The target is a prophage protein with this sequence: MTEANLQRNNYEGLCLAPDSFANNIHDLLCAVVVLQMSDNDAIKRTGDEVLEFARCYAEAAAEKELSS

The starting binder is a nanobody, numbered sequentially along its chain: QVQLVETGGGLVQPGGSLKLSCAASGSISSLNLVGWYRQAPGKQRELVATMFKNIVIGSEDSVKGRFTISRDNAKNTVYLQMNSLKPEDTAVYYCNAVLLGGGGSQYWGQGTQVTVSS

Predicted structure:
């Protein structure tokens, strides 16, 4: 699935509709906080990956709002 | 209050396959962020794969295309399908879950040994 194709309502399987976005971004960012507070470097790096995913998801949601 | 138990490890030849399971027990009905980590002797623990709900978020470059994380939410179980195993994959594999809400909690299993050797 590509963002250029059919103007799909998902990013990587997550719904872009505003209420779904709000719930998913909340859960993603809570996970980032937990992971980044860890003393374990592998867990901190996982937090960075989750944060980047969340950033891309939010970008897709913002882009969809501009195009509607 | 969540316990994670990994199973499915063992000795396997290079090129072989294993499927690891991580069963969650306790009061959680769904795991929002789950992952597999591994630690080889003398090395730091490293991420193998992680998923948010049913979406794979990240995986270690050296396992991409060979390992697949999945889950069965009805069974509160997370899986790691490992194909095309190499001696470098030898490690203890740990399941991790993050329970969201409140102060947030992480849970680790005890680990399961995977040994890839001819």
């Amino acid at each position: 699935m590509t963002e250029a194709n059919l103007q799909r309502n998902n990013y990587e399987g997550l719904c872009l509709a505003p209420d779904s976005f709000a719930n998913n971004i909340h859960d993603l960012l809570c996970a980032v906080v937990v992971l980044q507070m860890s003393d374990n470097d592998a867990i901190k790096r996982t937090g960075d990956e989750v944060l980047e995913f969340a950033r891309c998801y939010a970008e897709a949601a913002a882009e969809k709002e501009l195009s509607s | 209050q969540v316990q994670l138990v990994e199973t499915g490890g063992g000795l396997v030849q290079p090129g072989g396959s294993l499927k690891l399971s991580c069963a969650a027990s306790g009061s959680i009905s769904s795991l929002n962020l789950v992952g597999w980590y591994r630690q080889a002797p003398g090395k730091q623990r490293e991420l193998v794969a992680t998923m948010f709900k049913n979406i794979v978020i990240g995986s270690e470059d050296s396992v991409k295309g060979r390992f697949t994380i999945s889950r069965d939410n009805a069974k509160n179980t997370v899986y790691l399908q490992m194909n095309s195993l190499k001696p470098e994959d030898t490690a203890v594999y740990y399941c991790n879950a993050v329970l969201l809400g409140g102060g947030g909690s992480q849970y680790w299993g005890q680990g399961t040994q995977v040994t890839v050797s001819s």

Every structure and outcome described here is a computed prediction, and none comes from an experiment.

How does predicted binding shift, if at all, with the G104K mutant? It stays about level, so the starting design remains the incumbent, the best design so far and the one each new mutant is built on. Binder G104, in CDR3, only grazes target V34, and the lysine finds no lasting partner. The neighboring binder S105 comes to rest against V34, to no evident benefit.

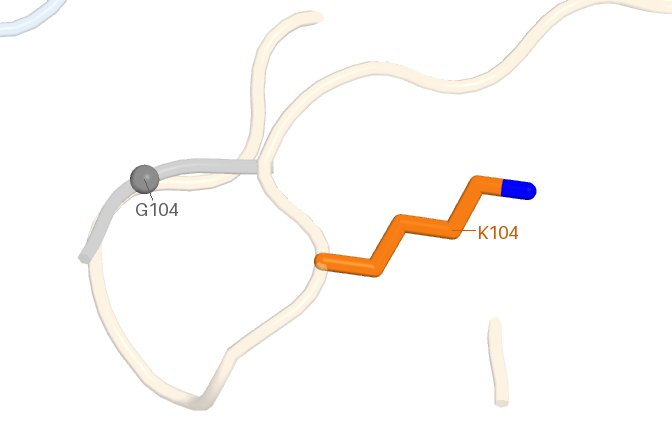
G104K is shown with the old binder overlaid on the new pose, the old residue in gray and the new in orange, and no target residue (blue in other close-ups) near enough to draw. The close-ups each come from a single predicted structure, whose polar contacts are dashed; the discussion ignores those that don't recur across predictions.

Is K53Q+V98W predicted to improve on the incumbent? No, it is a step backward. In CDR2, binder K53 forms a hydrogen bond to target N24 and a salt bridge with target D27, and neutral glutamine keeps only the hydrogen bond. In CDR3, tryptophan keeps V98's contact with target V34 and adds L35, while binder L100 loses target C30. Either the missing charge or the added bulk could be responsible.

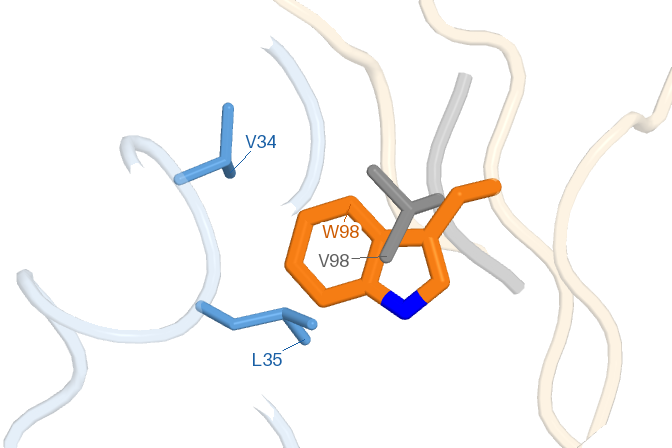
V98W is shown with target V34 and L35.

Would dropping G58N+Q106V from the panel mean missing a better binder? No, it is predicted to bind about the same. Binder G58, in CDR2, hardly reaches target E49, whereas asparagine forms a hydrogen bond to it. In CDR3, Q106 lies against target I43, but the shorter valine only brushes I43 and V34. Binder V98 also picks up target L35. These gains and losses may cancel, or each may matter little.

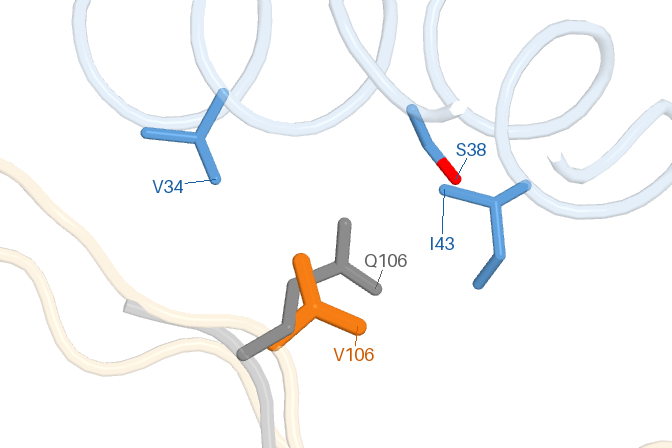
Q106V is shown with target V34, S38 and I43.

What happens to predicted binding with F52P+I55T? It falls sharply. In the incumbent's CDR2, F52 nestles among target L14, N24, D27 and L28, while I55 lies on the target loop at G13 and L14. The mutant has no reliable modelled placement, so there are no new contacts to read. Proline removes the aromatic ring and constrains the backbone, a plausible cause, although this pair does not separate the two substitutions.

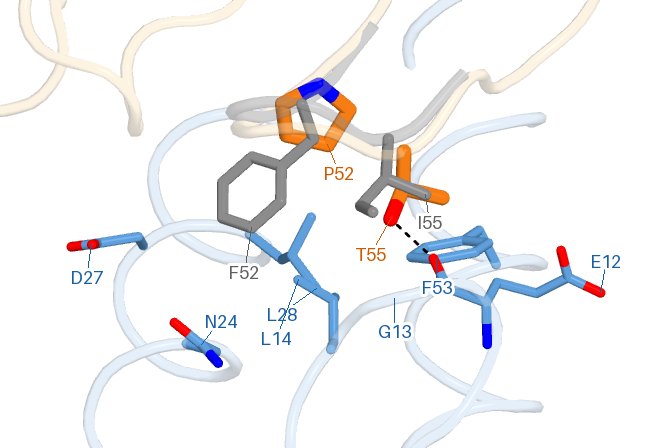
F52P+I55T is shown with target E12, G13, L14, N24, D27, L28 and F53.

Does L100Y come out ahead of the incumbent in the prediction? No, the two are roughly equal. Binder L100, in CDR3, sits against a target helix at D27, C30 and A31. Tyrosine keeps D27 and C30 and trades A31 for H26, to which it also forms a hydrogen bond. Binder V98 gains target A31 and L35. There seems to be room for a ring here, but the added contacts bring no clear advantage.

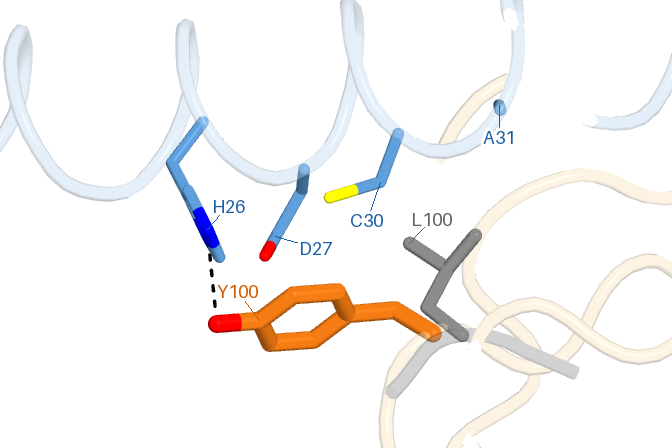
L100Y is shown with target H26, D27, C30 and A31.

If S29V+G101R is left out, is a better binder lost? No, computed binding is about the same. Binder S29 in CDR1 and G101 in CDR3 make no persistent contact with the target, and neither do their replacements. A new hydrophobic group or positive charge probably offers little when it has no partner.

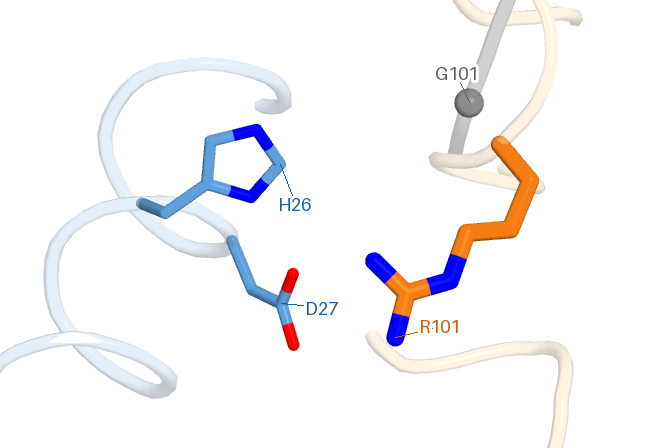
G101R is shown with target H26 and D27.

Which way, if any, does F52E+I55Y move predicted binding? It moves downward. Of F52's target partners, glutamate keeps only D27, placing one negative charge beside another. Tyrosine at binder position 55 covers target G13 and L14, as isoleucine does.

Elsewhere, binder L33 loses target V50, binder V98 loses target V34, and binder K53 loses its hydrogen bond to target N24. New contacts do not make up the difference: binder L47 meets target E49, binder I57 meets target L28, and a backbone hydrogen bond links binder R45 to target R45. Exchanging a well-packed ring for a repelling charge is the likelier cause, though it is not tested alone.

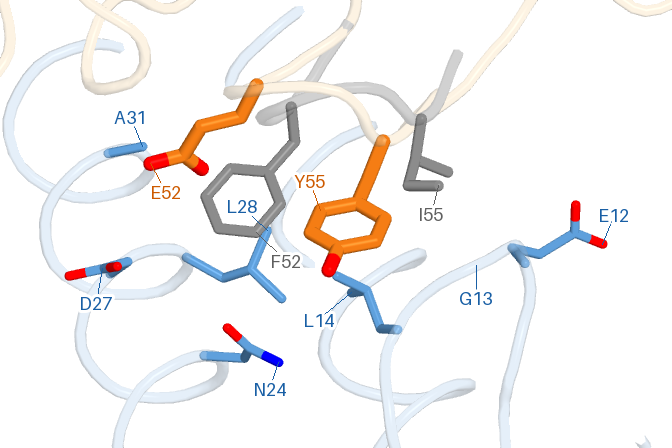
F52E+I55Y is shown with target E12, G13, L14, N24, D27, L28 and A31.

Is N32L+F52M expected to be an improvement on the incumbent? No, it loses ground. In CDR1, leucine turns N32's glancing contact with target D27 into packing against D27 and A31. Methionine at binder position 52 holds target D27 and L28 but gives up L14 and N24. Binder L33 also loses target V50, binder L100 loses target D27, and binder K53 no longer bonds to target N24. A flexible hydrophobic chain may be a poor substitute for the flat ring, but N32L could share the blame.

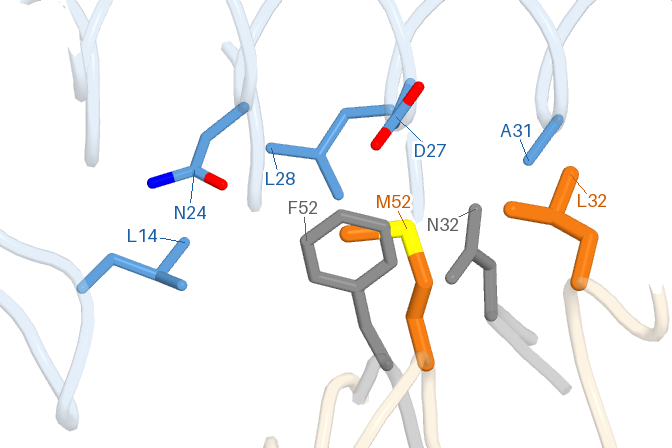
N32L+F52M is shown with target L14, N24, D27, L28 and A31.

Would setting aside I55R+L100H mean passing over a better binder? No, predicted binding declines. Arginine at binder position 55 leaves target G13 and L14 for E12 and F53, forming a salt bridge with E12. Histidine at binder position 100 lies against target H26 and D27 and forms a hydrogen bond to D27, but lacks leucine's contacts with C30 and A31. Binder V98 gains target A31, while framework Y37 loses target A42. The new polar contacts look attractive, yet they may not repay the lost packing.

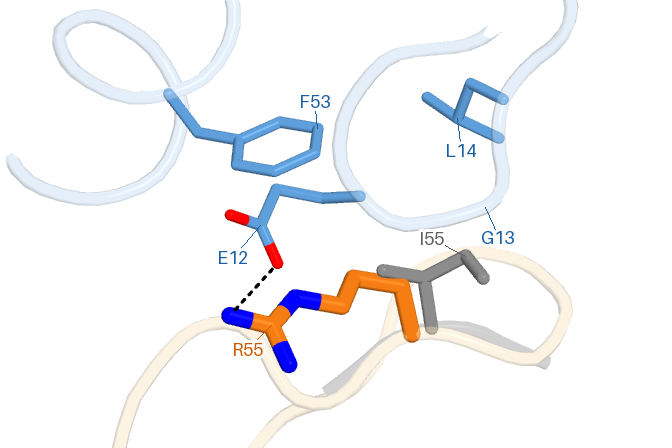
I55R is shown with target E12, G13, L14 and F53.

How does predicted binding shift, if at all, with I55T+L100T? It shifts upward, and this mutant becomes the incumbent. Binder T55 exchanges target G13 and L14 for E12 and F53, with a hydrogen bond to the E12 backbone. Binder T100 stays against target D27 and C30 and adds a hydrogen bond to D27. Binder N32, Y37 and V98 gain packing against target D27, T46 and A31, respectively.

Threonine offers a hydroxyl and a methyl group in a small space, which may suit these partly polar sites better than the larger arginine and histidine do. Neither substitution can be credited alone. Since I55T is tolerated here, proline looks more likely to have caused the F52P+I55T collapse.

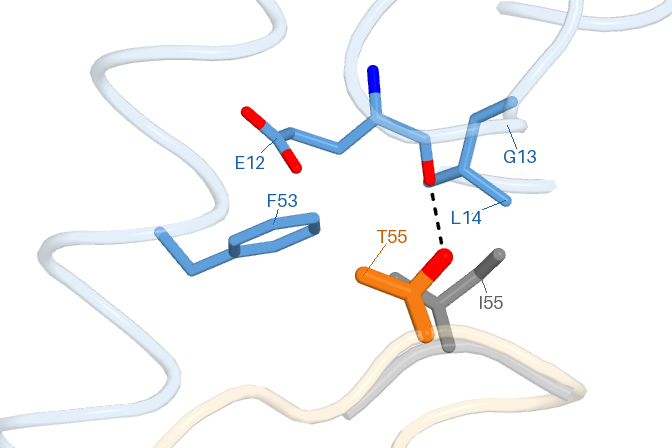
I55T is shown with target E12, G13, L14 and F53.

Is F52H+N96F predicted to improve on the new incumbent? No, it is a large step backward. Histidine puts a smaller, more polar ring where binder F52 meets target L14, N24, D27 and L28. Phenylalanine adds bulk in CDR3, where N96 just reaches target L35. The prediction does not settle on a dependable complex, so contacts cannot show which substitution does the damage.

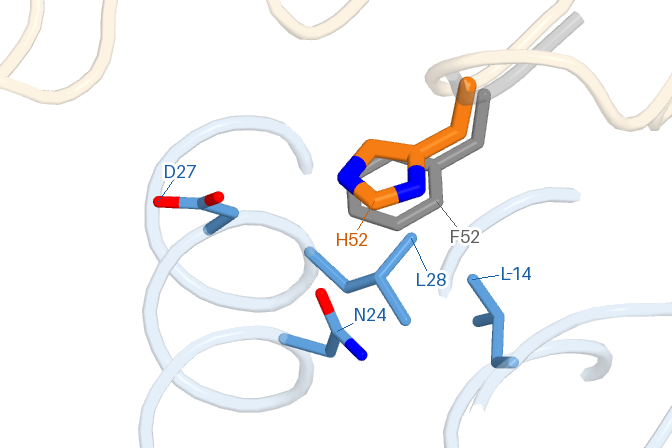
F52H is shown with target L14, N24, D27 and L28.

Would dropping T55P+G58E mean missing a better binder? No, predicted binding declines steeply. Proline at binder position 55 has no hydroxyl to offer the backbone of target E12, and it loses the packing against target E12 and F53 as well. The binder changes position, and its residue 58, formerly near target E49, ends up against target A42 and I43. A distorted CDR2, repulsion between the new glutamate and E49, or both could explain the move.

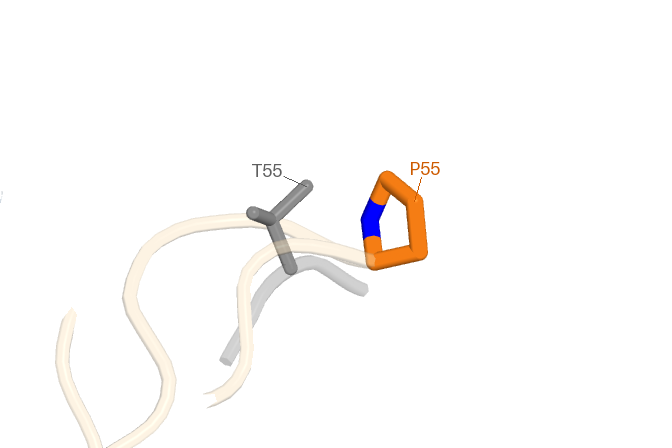
T55P is shown with the old binder overlaid on the new pose and no target residue near enough to draw.

What happens to predicted binding with G58K+G101K? It rises, and both lysines join the incumbent. Where binder G58 scarcely meets target E49, K58 lies along it and forms a salt bridge. Binder K101, like the glycine before it, has no stable target contact. The salt bridge is the visible explanation, but the two substitutions arrive together, and added positive charge may also help more diffusely against this acidic target.

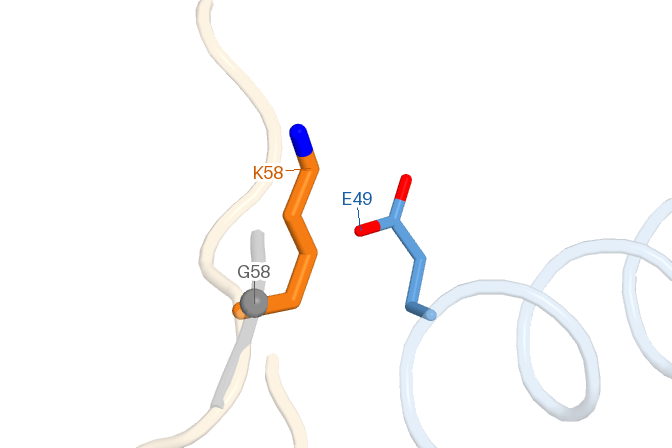
G58K is shown with target E49.

Does K58A come out ahead of the incumbent in the prediction? No, it is roughly equal, and K58 stays. Alanine still touches target E49 but cannot form a salt bridge, so that bridge appears dispensable. The preceding gain may instead come from having a side chain at binder position 58, which adds packing and restrains the backbone, or from binder K101.

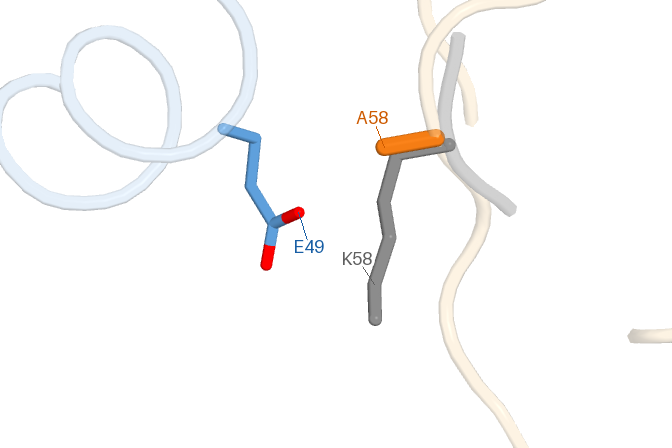
K58A is shown with target E49.

If K58G+T100L is left out, is a better binder lost? No, computed binding weakens. Both substitutions restore starting residues. Glycine gives up the packing and salt bridge with target E49. Leucine covers target D27, C30 and A31, as T100 does in this incumbent, but cannot form the hydrogen bond to D27. Given that alanine is tolerated at binder position 58, the cost probably lies in having no side chain there, in losing the threonine hydroxyl, or in both.

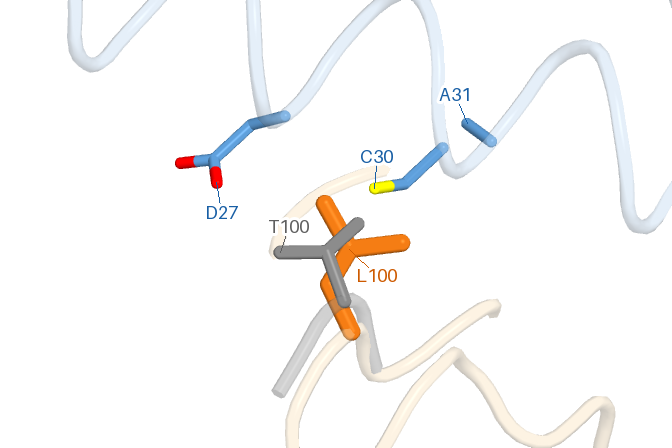
T100L is shown with target D27, C30 and A31.

Which way, if any, does L99R move predicted binding? It moves upward, and the substitution is carried forward. Binder L99, in CDR3, has no lasting target contact, and arginine only skims target C30. However, binder K101 now forms a salt bridge with target D27. The benefit therefore seems indirect: arginine may reposition the loop so that the lysine reaches its partner, while adding positive charge of its own.

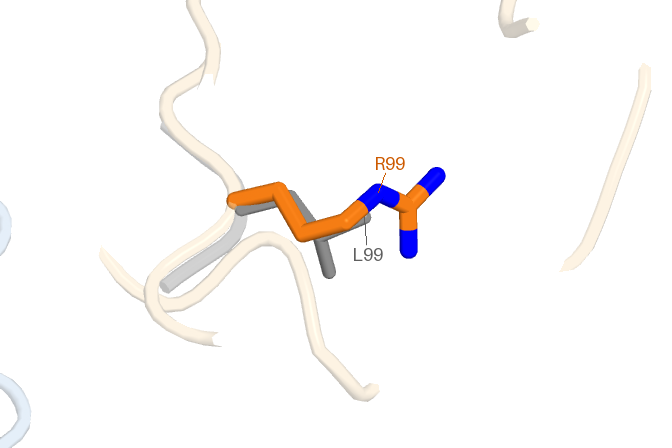
L99R is shown with no target residue near enough to draw.

Is L33F expected to be an improvement on the incumbent? No, it is a step backward. At this CDR1 position, leucine and phenylalanine both contact target A31, L35 and V50. The losses appear in CDR2, where binder T50 leaves target T46, and binder K53 and K58 lose their salt bridges with target D27 and E49. The larger ring may act as a wedge, reaching the same hydrophobic patch while holding its neighbors away.

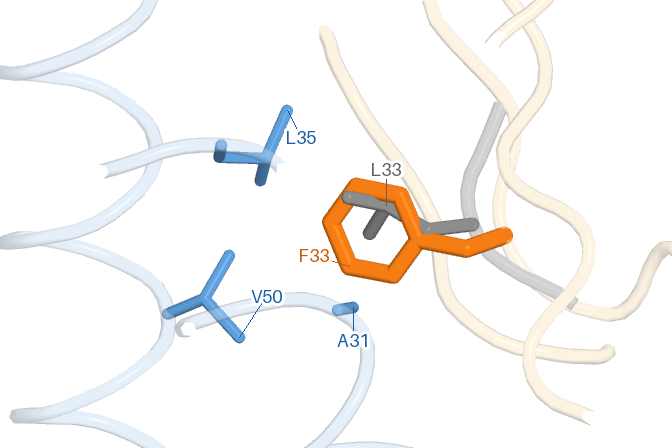
L33F is shown with target A31, L35 and V50.

Would setting aside F52A+G104Y mean passing over a better binder? No, predicted binding is far weaker. Binder F52 spans target L14, N24, D27 and L28, whereas alanine retains only a faint contact with L28. In CDR3, tyrosine turns G104's slight contact with target C30 and V34 into packing against C30, V33 and V34. The loss of the CDR2 ring probably outweighs anything this adds, although G104Y is not tested alone.

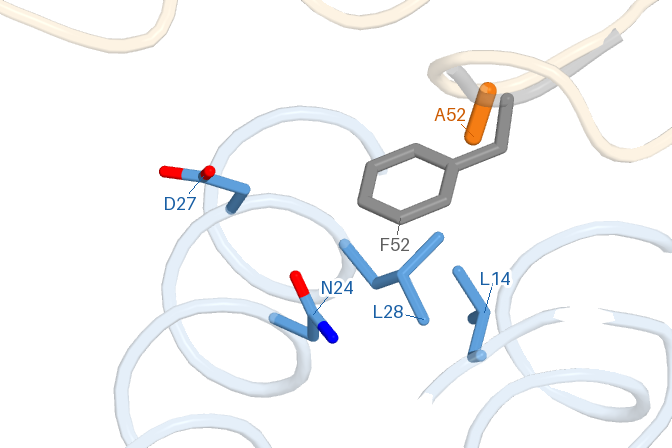
F52A is shown with target L14, N24, D27 and L28.

The best design overall is I55T+G58K+L99R+L100T+G101K. It is predicted to bind far better than the starting nanobody, and its interface is modelled with confidence.

Its sequence is: QVQLVETGGGLVQPGGSLKLSCAASGSISSLNLVGWYRQAPGKQRELVATMFKNTVIKSEDSVKGRFTISRDNAKNTVYLQMNSLKPEDTAVYYCNAVRTKGGGSQYWGQGTQVTVSS

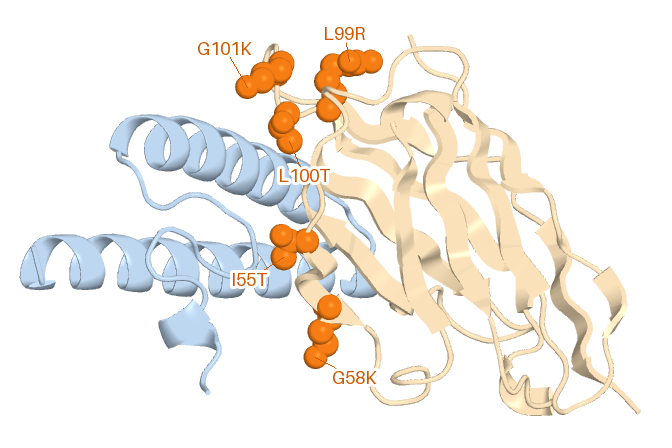
The whole final complex is shown with the target in pale blue, the binder in pale orange and the side chains that differ from the start as orange spheres.

Against this target, the predictions favor a closely fitted hydrophobic center. Binder F52 covers target L14, N24, D27 and L28, and every mutant that replaces it fares worse, although each carries a second substitution. Binder L33 and V98 meet the helical patch around target A31 and L35, with leucine preferred to phenylalanine at position 33. Binder I57 rests on target V50 and F53. Binder Y37, L47, T50 and W108 cover target I43 and T46, but neither these residues nor I57 are tested by substitution.

Around that center, the predictions favor small hydrogen-bonding side chains and positive charge. Threonines at binder positions 55 and 100, favored as a pair, bond to the target's E12 backbone and to D27. Target D27 also takes a hydrogen bond from binder N32 and salt bridges from binder K53 and K101, the latter appearing once arginine occupies position 99. Opposite target E49, lysine and alanine serve about equally at binder position 58.

The predictions argue against replacing binder F52 or enlarging L33. On the less certain evidence of paired substitutions, they also discourage proline at binder positions 52 and 55, acidic side chains facing target D27 or E49, and removing the charge of binder K53 while enlarging V98.